# Tuning a minibinder against a DUF6894 protein

Our starting design is a 68-residue minibinder that lays its first strand alongside a strand of its target, a DUF6894 domain-containing protein from Mesorhizobium alhagi.

Target: MPRYFYDLESNGQIVLDKEGLDLAGIDAARDEAIDALTTMFPELVADTDRRALAANVRGETGSLLFKVFLTIEVIRAH

Starting design: PIYTTLYILTITKIDANGKEVTLTKLVLYETEKEEEDEEEVLSILMRAVIELANAHKEKVKEVEAAEQ

A model of the two together, with the target as the first chain:
């Protein structure tokens, strides 16, 4: 099974994944990145009206395969 | 006065070539008090993020079923 590495990025900080996960393929890696972002969000509370979290998904060679962003915008209206 | 707050949550994928694709999007409407409670806003966002992830999983199931 291919191994994928998930470097998590928020507020200009990045946490490198040194362990990785063995997954069936790139579609599974995309879904895992989404799960990681939803799990990470509550721990990275921000008080701004806009925030973004990213998962940088790398393959076994260390090359970037794709990025997944979770973007949140809050708009107030009367 | 009572405010209506719009929450727009988007999951986007960007491939190695820089191509951007929106995977899923969620828009929520909430009627809030005149004064906002920071914990209440956080709770709404936490719920919304979970709902967004679940919506993506349901969309993937629909696509996989249609491809059978």
């Amino acid at each position: 099974m291919p191994r994928y590495f998930y470097d998590l990025e928020s507020n200009g900080q990045i946490v490198l994944d040194k362990e990785g996960l063995d997954l069936a393929g790139i579609d599974a890696a995309r879904d895992e990145a989404i799960d990681a972002l939803t799990t990470m969000f509550p721990e990275l509370v921000a008080d701004t009206d806009r925030r973004a979290l990213a998962a940088n998904v790398r393959g076994e060679t260390g090359s970037l395969l794709f990025k997944v962003f979770l973007t949140i915008e809050v708009i107030r209206a009367h | 006065p009572i405010y209506t707050t719009l929450y727009i949550l988007t999951i986007t994928k960007i491939d190695a070539n820089g191509k951007e694709v929106t995977l899923t999007k969620l828009v929520l409407y909430e009627t809030e008090k005149e004064e906002e409670d920071e914990e209440e806003v956080l709770s709404i966002l936490m719920r919304a993020v979970i709902e967004l992830a679940n919506a993506h999983k349901e969309k993937v199931k629909e696509v996989e079923a249609a491809e059978q």

Backbone hydrogen bonds pair binder residues T4 to A16 with target residues A77 to L65. Beside this seam, the binder's helix rests L45 and V49 on a largely hydrophobic patch around target F41, L70 and I72.

All structures and binding outcomes here are computed, not measured. Each step mutates the incumbent, the best design so far.

## Step 1: V49I

Q: Consider V49I. Does it raise, lower or preserve binding?

A: It lowers predicted binding. On the binder's helix, V49 touches target T38, F41 and L70. Isoleucine keeps the first two but loses the leucine, which suggests an awkward fit in this setting despite its extra carbon. The starting design stays.

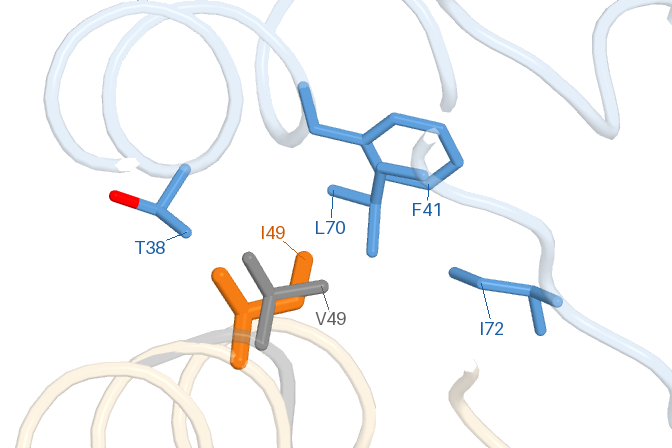
V49I beside target T38, F41, L70 and I72, with the old side chain gray, the new one orange and target residues blue. Here and below, any dashes link polar atoms that lie close in one sampled model; the text follows the consensus of the predictions, so the two can differ.

## Step 2: T10R and E36P

Q: Is the version with T10R and E36P a better binder than the incumbent?

A: No, it is predicted to be poorer. On the binder's first strand, R10 keeps the backbone bond to target T71 and adds a salt bridge to target E73. In a binder loop, P36 gives up the salt bridge to target R76. Other contacts shift too, so neither mutation can take the blame alone.

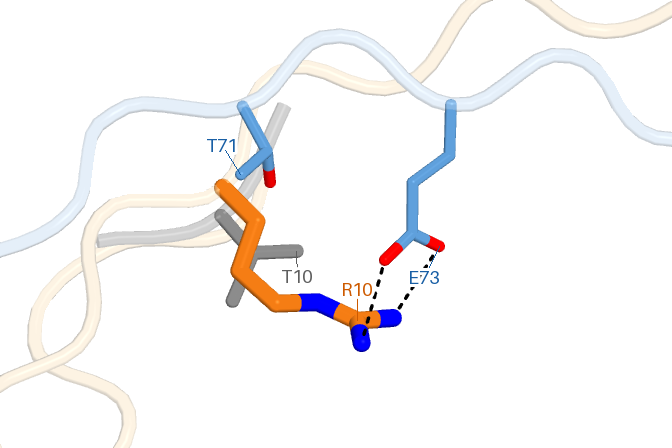
T10R with target T71 and E73.

## Step 3: L45S

Q: Would you keep the L45S variant or drop it?

A: Drop it; predicted binding suffers badly. L45 reaches from the binder's helix to target F41 and I72, and with serine the binder has no reliable placement. A small polar side chain probably cannot cover that hydrophobic surface.

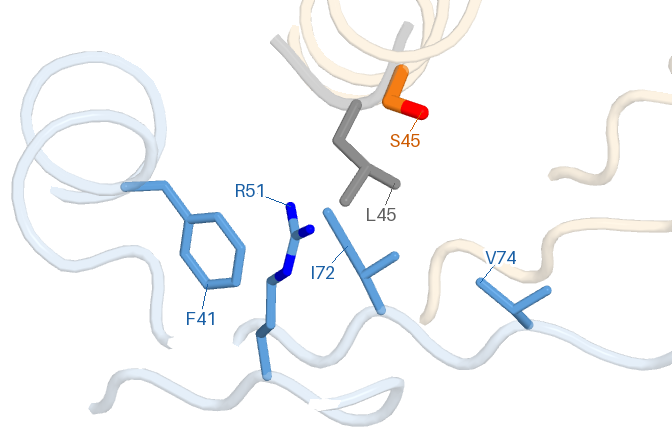
L45S near target F41, R51, I72 and V74.

## Step 4: L23S and L45E

Q: What do L23S and L45E together do to binding?

A: They lower it sharply in the prediction. L23, on the binder's second strand, lies against target R30, while L45 covers target F41 and I72. The variant's position is too uncertain to read new contacts. Burying a charge at 45 is a plausible problem, though L23S may contribute.

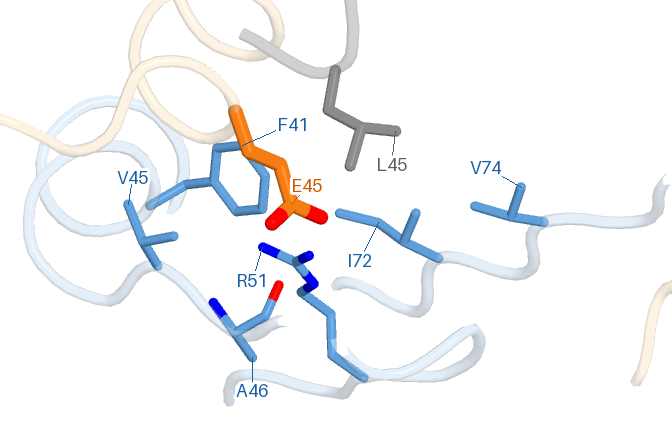
L45E laid onto the earlier design's pose, near target F41, V45, I72 and V74.

## Step 5: K13D, D15V and L52W

Q: Do K13D, D15V and L52W make a better binder?

A: No, a far poorer one is predicted. On the binder's strand, K13 leans on target F66, and D15 grazes target L65 and F66. On its helix, L52 only brushes target L70. The variant has no dependable pose, so contacts cannot tell us whether the altered charges or the bulky tryptophan matter more.

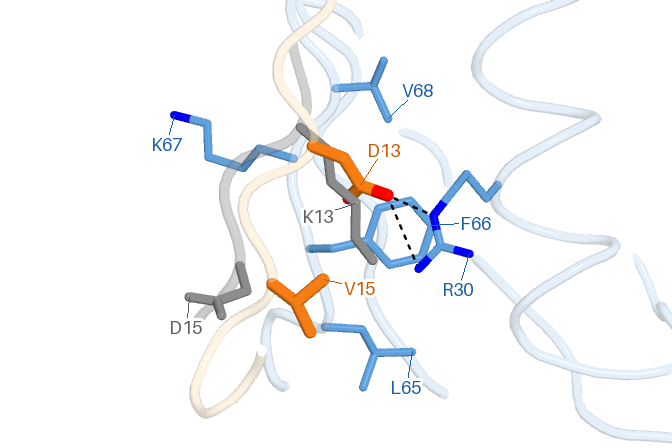
K13D and D15V with target R30, L65, F66, K67 and V68.

## Step 6: I14D, E38R and L45F

Q: Keep or drop the variant with I14D, E38R and L45F?

A: Drop it; modelled binding suffers. Binder I14 pairs with the backbone of target K67 and covers target F69, while binder E38 has no stable partner. The new contacts are uncertain. Aspartate may be a poor neighbour for an aromatic ring, and phenylalanine at 45 may crowd target F41 and I72.

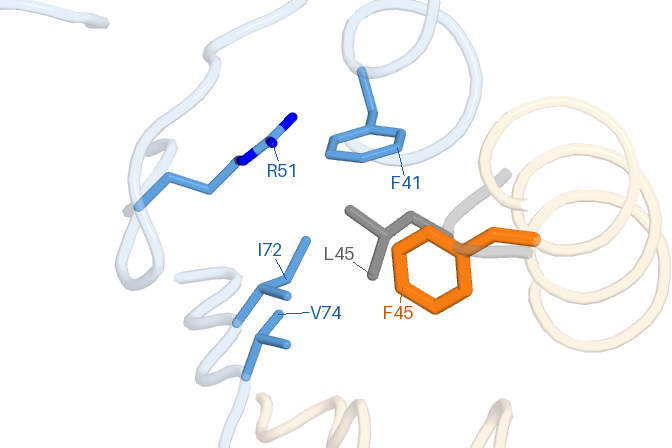
L45F laid onto the earlier design's pose, near target F41, R51, I72 and V74.

## Step 7: L6E

Q: Does L6E raise, lower or preserve binding?

A: It lowers computed binding. Glutamate keeps the strand's backbone bond to target I75 but loses leucine's side-chain contact with it, and binder L9 parts from target I72. Backbone pairing seems to benefit from hydrophobic cover here. The starting design is still the incumbent.

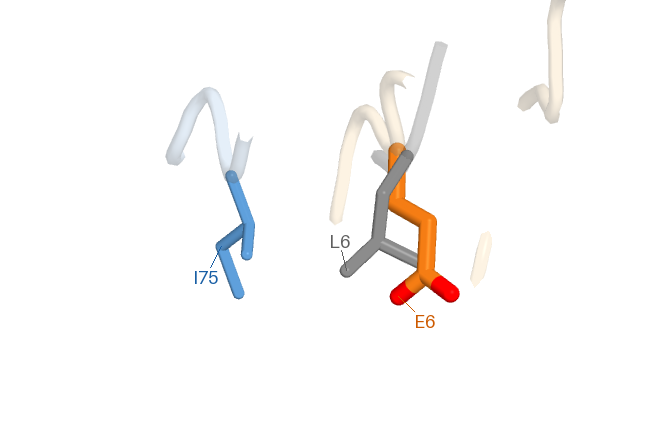
L6E beside target I75.

## Step 8: T10R and K13Y

Q: Does the version with T10R and K13Y beat the incumbent?

A: Yes, it is predicted to bind better, and both mutations carry forward. R10 again forms a salt bridge with target E73. Further along the strand, Y13 trades lysine's contact with target F66 for target R30 and V68, its broad ring spanning the target's helix and strand. Binder I14 and A16 lose their backbone bonds, so the gains apparently outweigh some fraying. Neither mutation is tested alone.

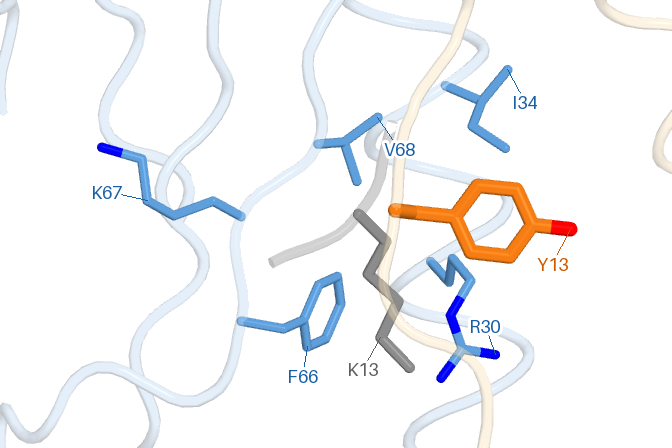
K13Y among target R30, I34, F66, K67 and V68.

## Step 9: L6M, R10M and V49I

Q: Would you keep L6M, R10M and V49I?

A: Either way; predicted binding hardly shifts, and the incumbent stays. M6 keeps the hydrophobic contact with target I75, while M10 loses the salt bridge to target E73. I49 adds target T38 and this time holds both target F41 and L70, so its fit may depend on the surrounding sequence.

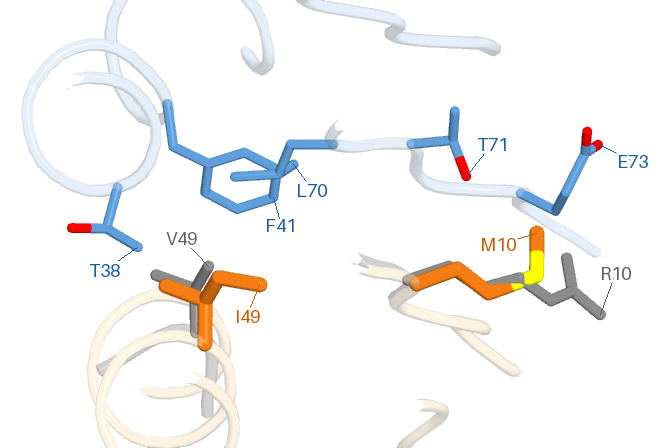
R10M and V49I with target T38, F41, L70, T71 and E73.

## Step 10: I11F, V49L and K61R

Q: Consider I11F, V49L and K61R. Does binding rise, fall or hold?

A: It is predicted to rise, and all three join the incumbent. On the binder's strand, I11 touches only target I34, whereas F11 also reaches target L37 and L70. The ring plausibly fills hydrophobic space between the target's helix and strand, though its effect is not isolated. On the binder's helix, L49 keeps valine's partners, target F41 and L70, and position 61 still makes no lasting contact.

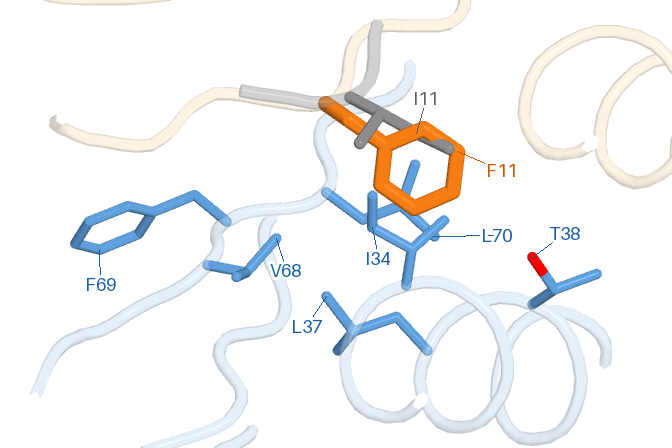
I11F among target I34, L37, V68 and L70.

## Step 11: H56F

Q: Is the H56F version a better binder than the incumbent?

A: Yes, it is predicted to be far better, and it becomes the incumbent. By now H56, on the binder's helix, has lost its original hydrogen bond to target D31 and only skims target R30 and I34. Phenylalanine settles against that isoleucine, probably a better match for a nonpolar ring. The binder's strand also gains contacts: L9 with target F41, F11 with target V68, and T12 with target F69.

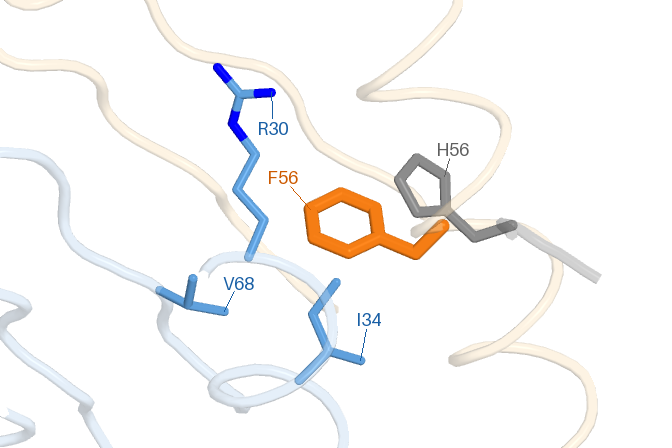
H56F beside target R30, I34 and V68.

## Step 12: D15S, L26R and E36P

Q: Is the variant with D15S, L26R and E36P one to keep?

A: Either way; computed binding is about the same, so the incumbent stays. S15 grazes target L65 and F66 as aspartate does, and position 26 on the second strand has no steady partner. P36 replaces the salt bridge to target R76 with simple packing, suggesting that this bridge is dispensable here.

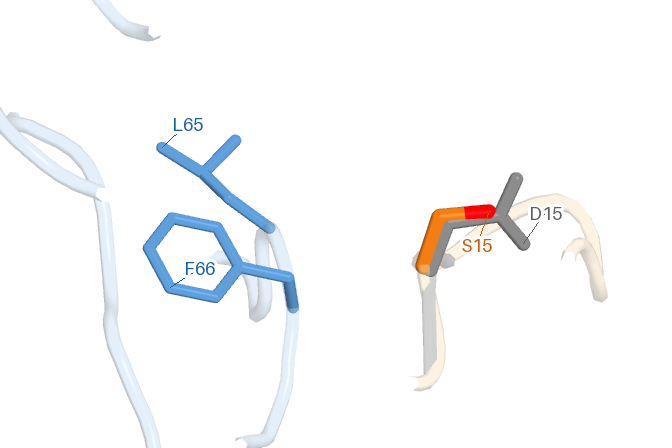
D15S near target L65 and F66.

## Step 13: I8V

Q: Does I8V strengthen, weaken or preserve binding?

A: It preserves predicted binding, and I8 stays. Both residues bond to the backbone of target E73 and rest against that residue. Both are also branched in a way that suits strands, so isoleucine's extra carbon appears to add little.

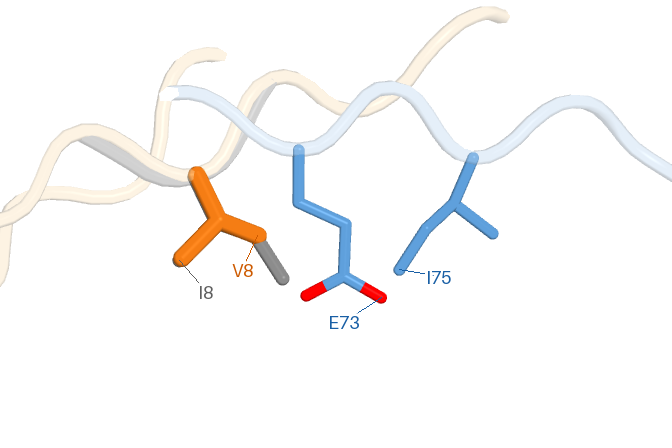
I8V with target E73 and I75.

## Step 14: I8R and A53R

Q: Do I8R and A53R improve on the incumbent?

A: No, the designs are predicted to be on par, and neither mutation is kept. R8 gains a salt bridge to target E73 and touches target I75. On the binder's helix, R53 presses on target I34 and T38, which alanine scarcely reaches. Binder E36 loses its bridge to target R76, but the contacts do not clearly explain the tie.

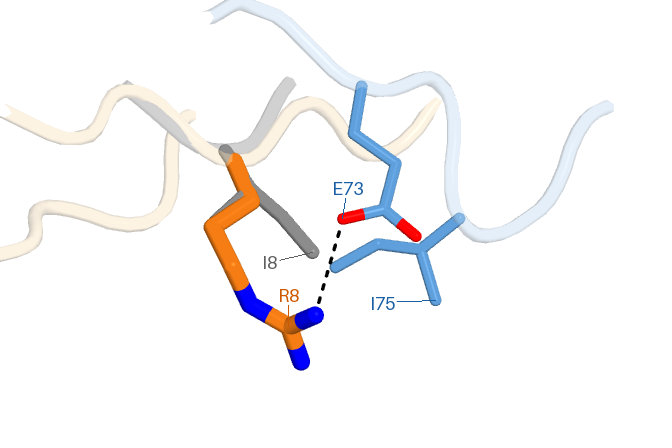
I8R with target E73 and I75.

## Step 15: T4V and T5L

Q: Would you keep or drop T4V with T5L?

A: Either would do; expected binding holds level, and the threonines stay. Near the start of the binder's strand, V4 retains the backbone bond to target A77. L5 exchanges a hydrogen bond to target R76 for packing against target V74 and R76, apparently an even trade.

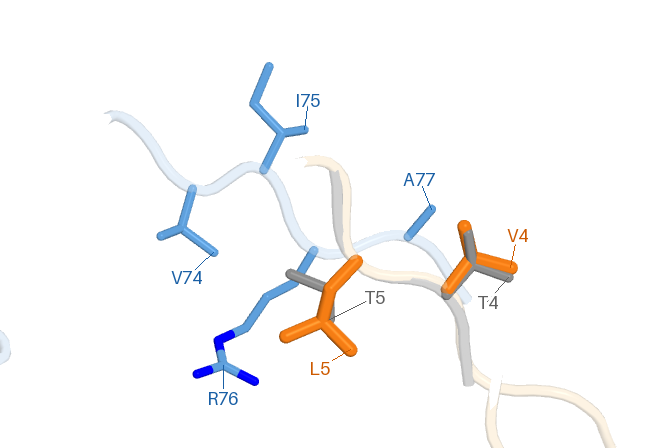
T4V and T5L along target V74, I75, R76 and A77.

## Step 16: T4I, F11I and E64L

Q: Consider T4I, F11I and E64L. What happens to binding?

A: It is predicted to fall, so the incumbent stays. I4 keeps its backbone bond to target A77, but I11 loses target I34 and L70, retaining only target V68. On the binder's helix, L64 gives up glutamate's salt bridge to target R30, and binder Y13 loses its hydrogen bond to the same arginine. Losses at either site could explain the decline.

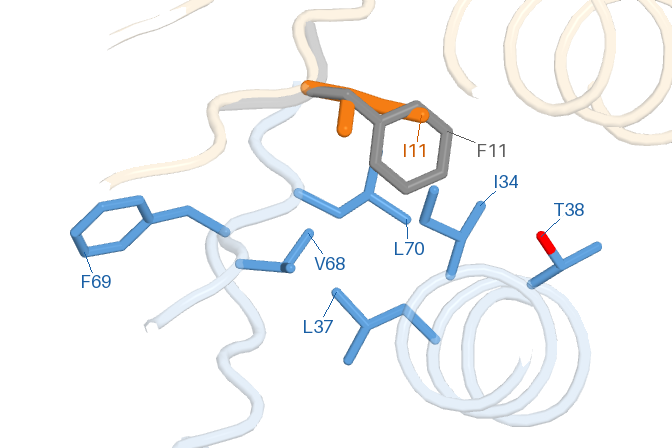
F11I among target I34, L37, V68 and L70.

## Step 17: L9M

Q: Is the L9M version the better binder?

A: No, modelled binding is on par, and L9 stays. From the binder's strand, methionine reaches target F41 and I72 just as leucine does. Similar size and hydrophobic character seem to be enough.

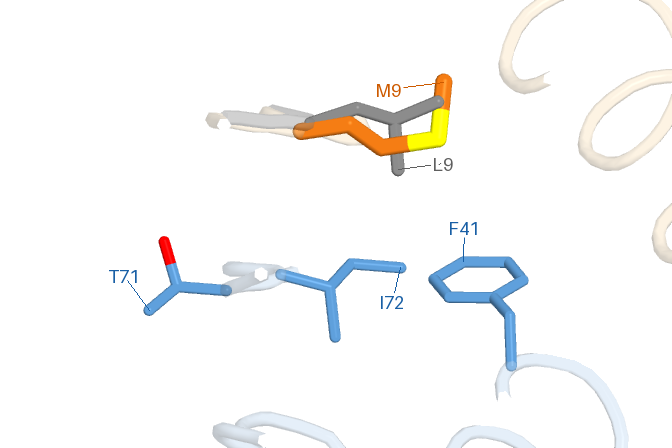
L9M beside target F41, T71 and I72.

## Step 18: Y13F and L49V

Q: Keep or drop the variant with Y13F and L49V?

A: Either way; predicted binding barely moves, and the incumbent stands. F13 loses the hydrogen bond to target R30 but still lies against target R30 and F66. V49 lets go of target T38 while holding target F41 and L70. The ring at 13 probably matters more than its hydroxyl.

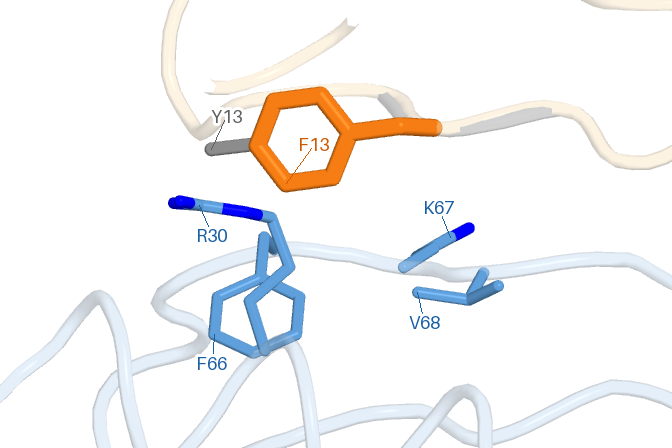
Y13F with target R30, F66, K67 and V68.

## The final design

The best design is the one from step 11, carrying T10R, I11F, K13Y, V49L, H56F and K61R. It is predicted to bind far better than the start, with a confidently modelled interface in which binder I14 and A16 again make their backbone bonds.

Final design: PIYTTLYILRFTYIDANGKEVTLTKLVLYETEKEEEDEEEVLSILMRALIELANAFKEKVREVEAAEQ

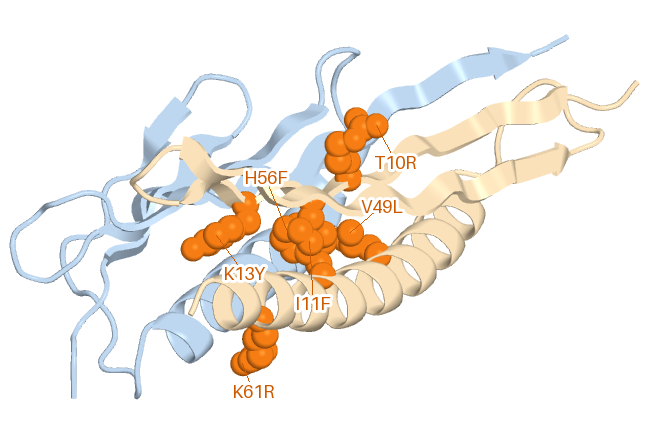
The final complex, with the target pale blue, the binder pale orange and side chains that differ from the start as orange spheres.

## What this target wants

The predictions favor a binder strand paired along target L65 to A77 and backed by hydrophobic side chains. Leucine or methionine serves at binder positions 6 and 9, facing target I75, F41 and I72.

They also favor aromatic rings where the target's helix meets that strand. Binder F56 against target I34 is the clearest case, because it is tested alone. Binder F11 and Y13 point the same way, although each arrives with other mutations.

On the binder's helix, the predictions favor leucine at 45 and valine or leucine at 49, covering target F41 and L70; isoleucine at 49 gives mixed results. Further along, binder K57, R61 and E64 complement the charges of target D35, D31 and R30, though none is tested alone. Salt bridges to target E73 bring no consistent predicted gain, and binder R10 no longer makes one in the final complex.

The main thing to avoid is a polar or charged side chain in place of a hydrophobic contact. Glutamate at binder position 6 weakens predicted binding, and serine at 45 weakens it severely.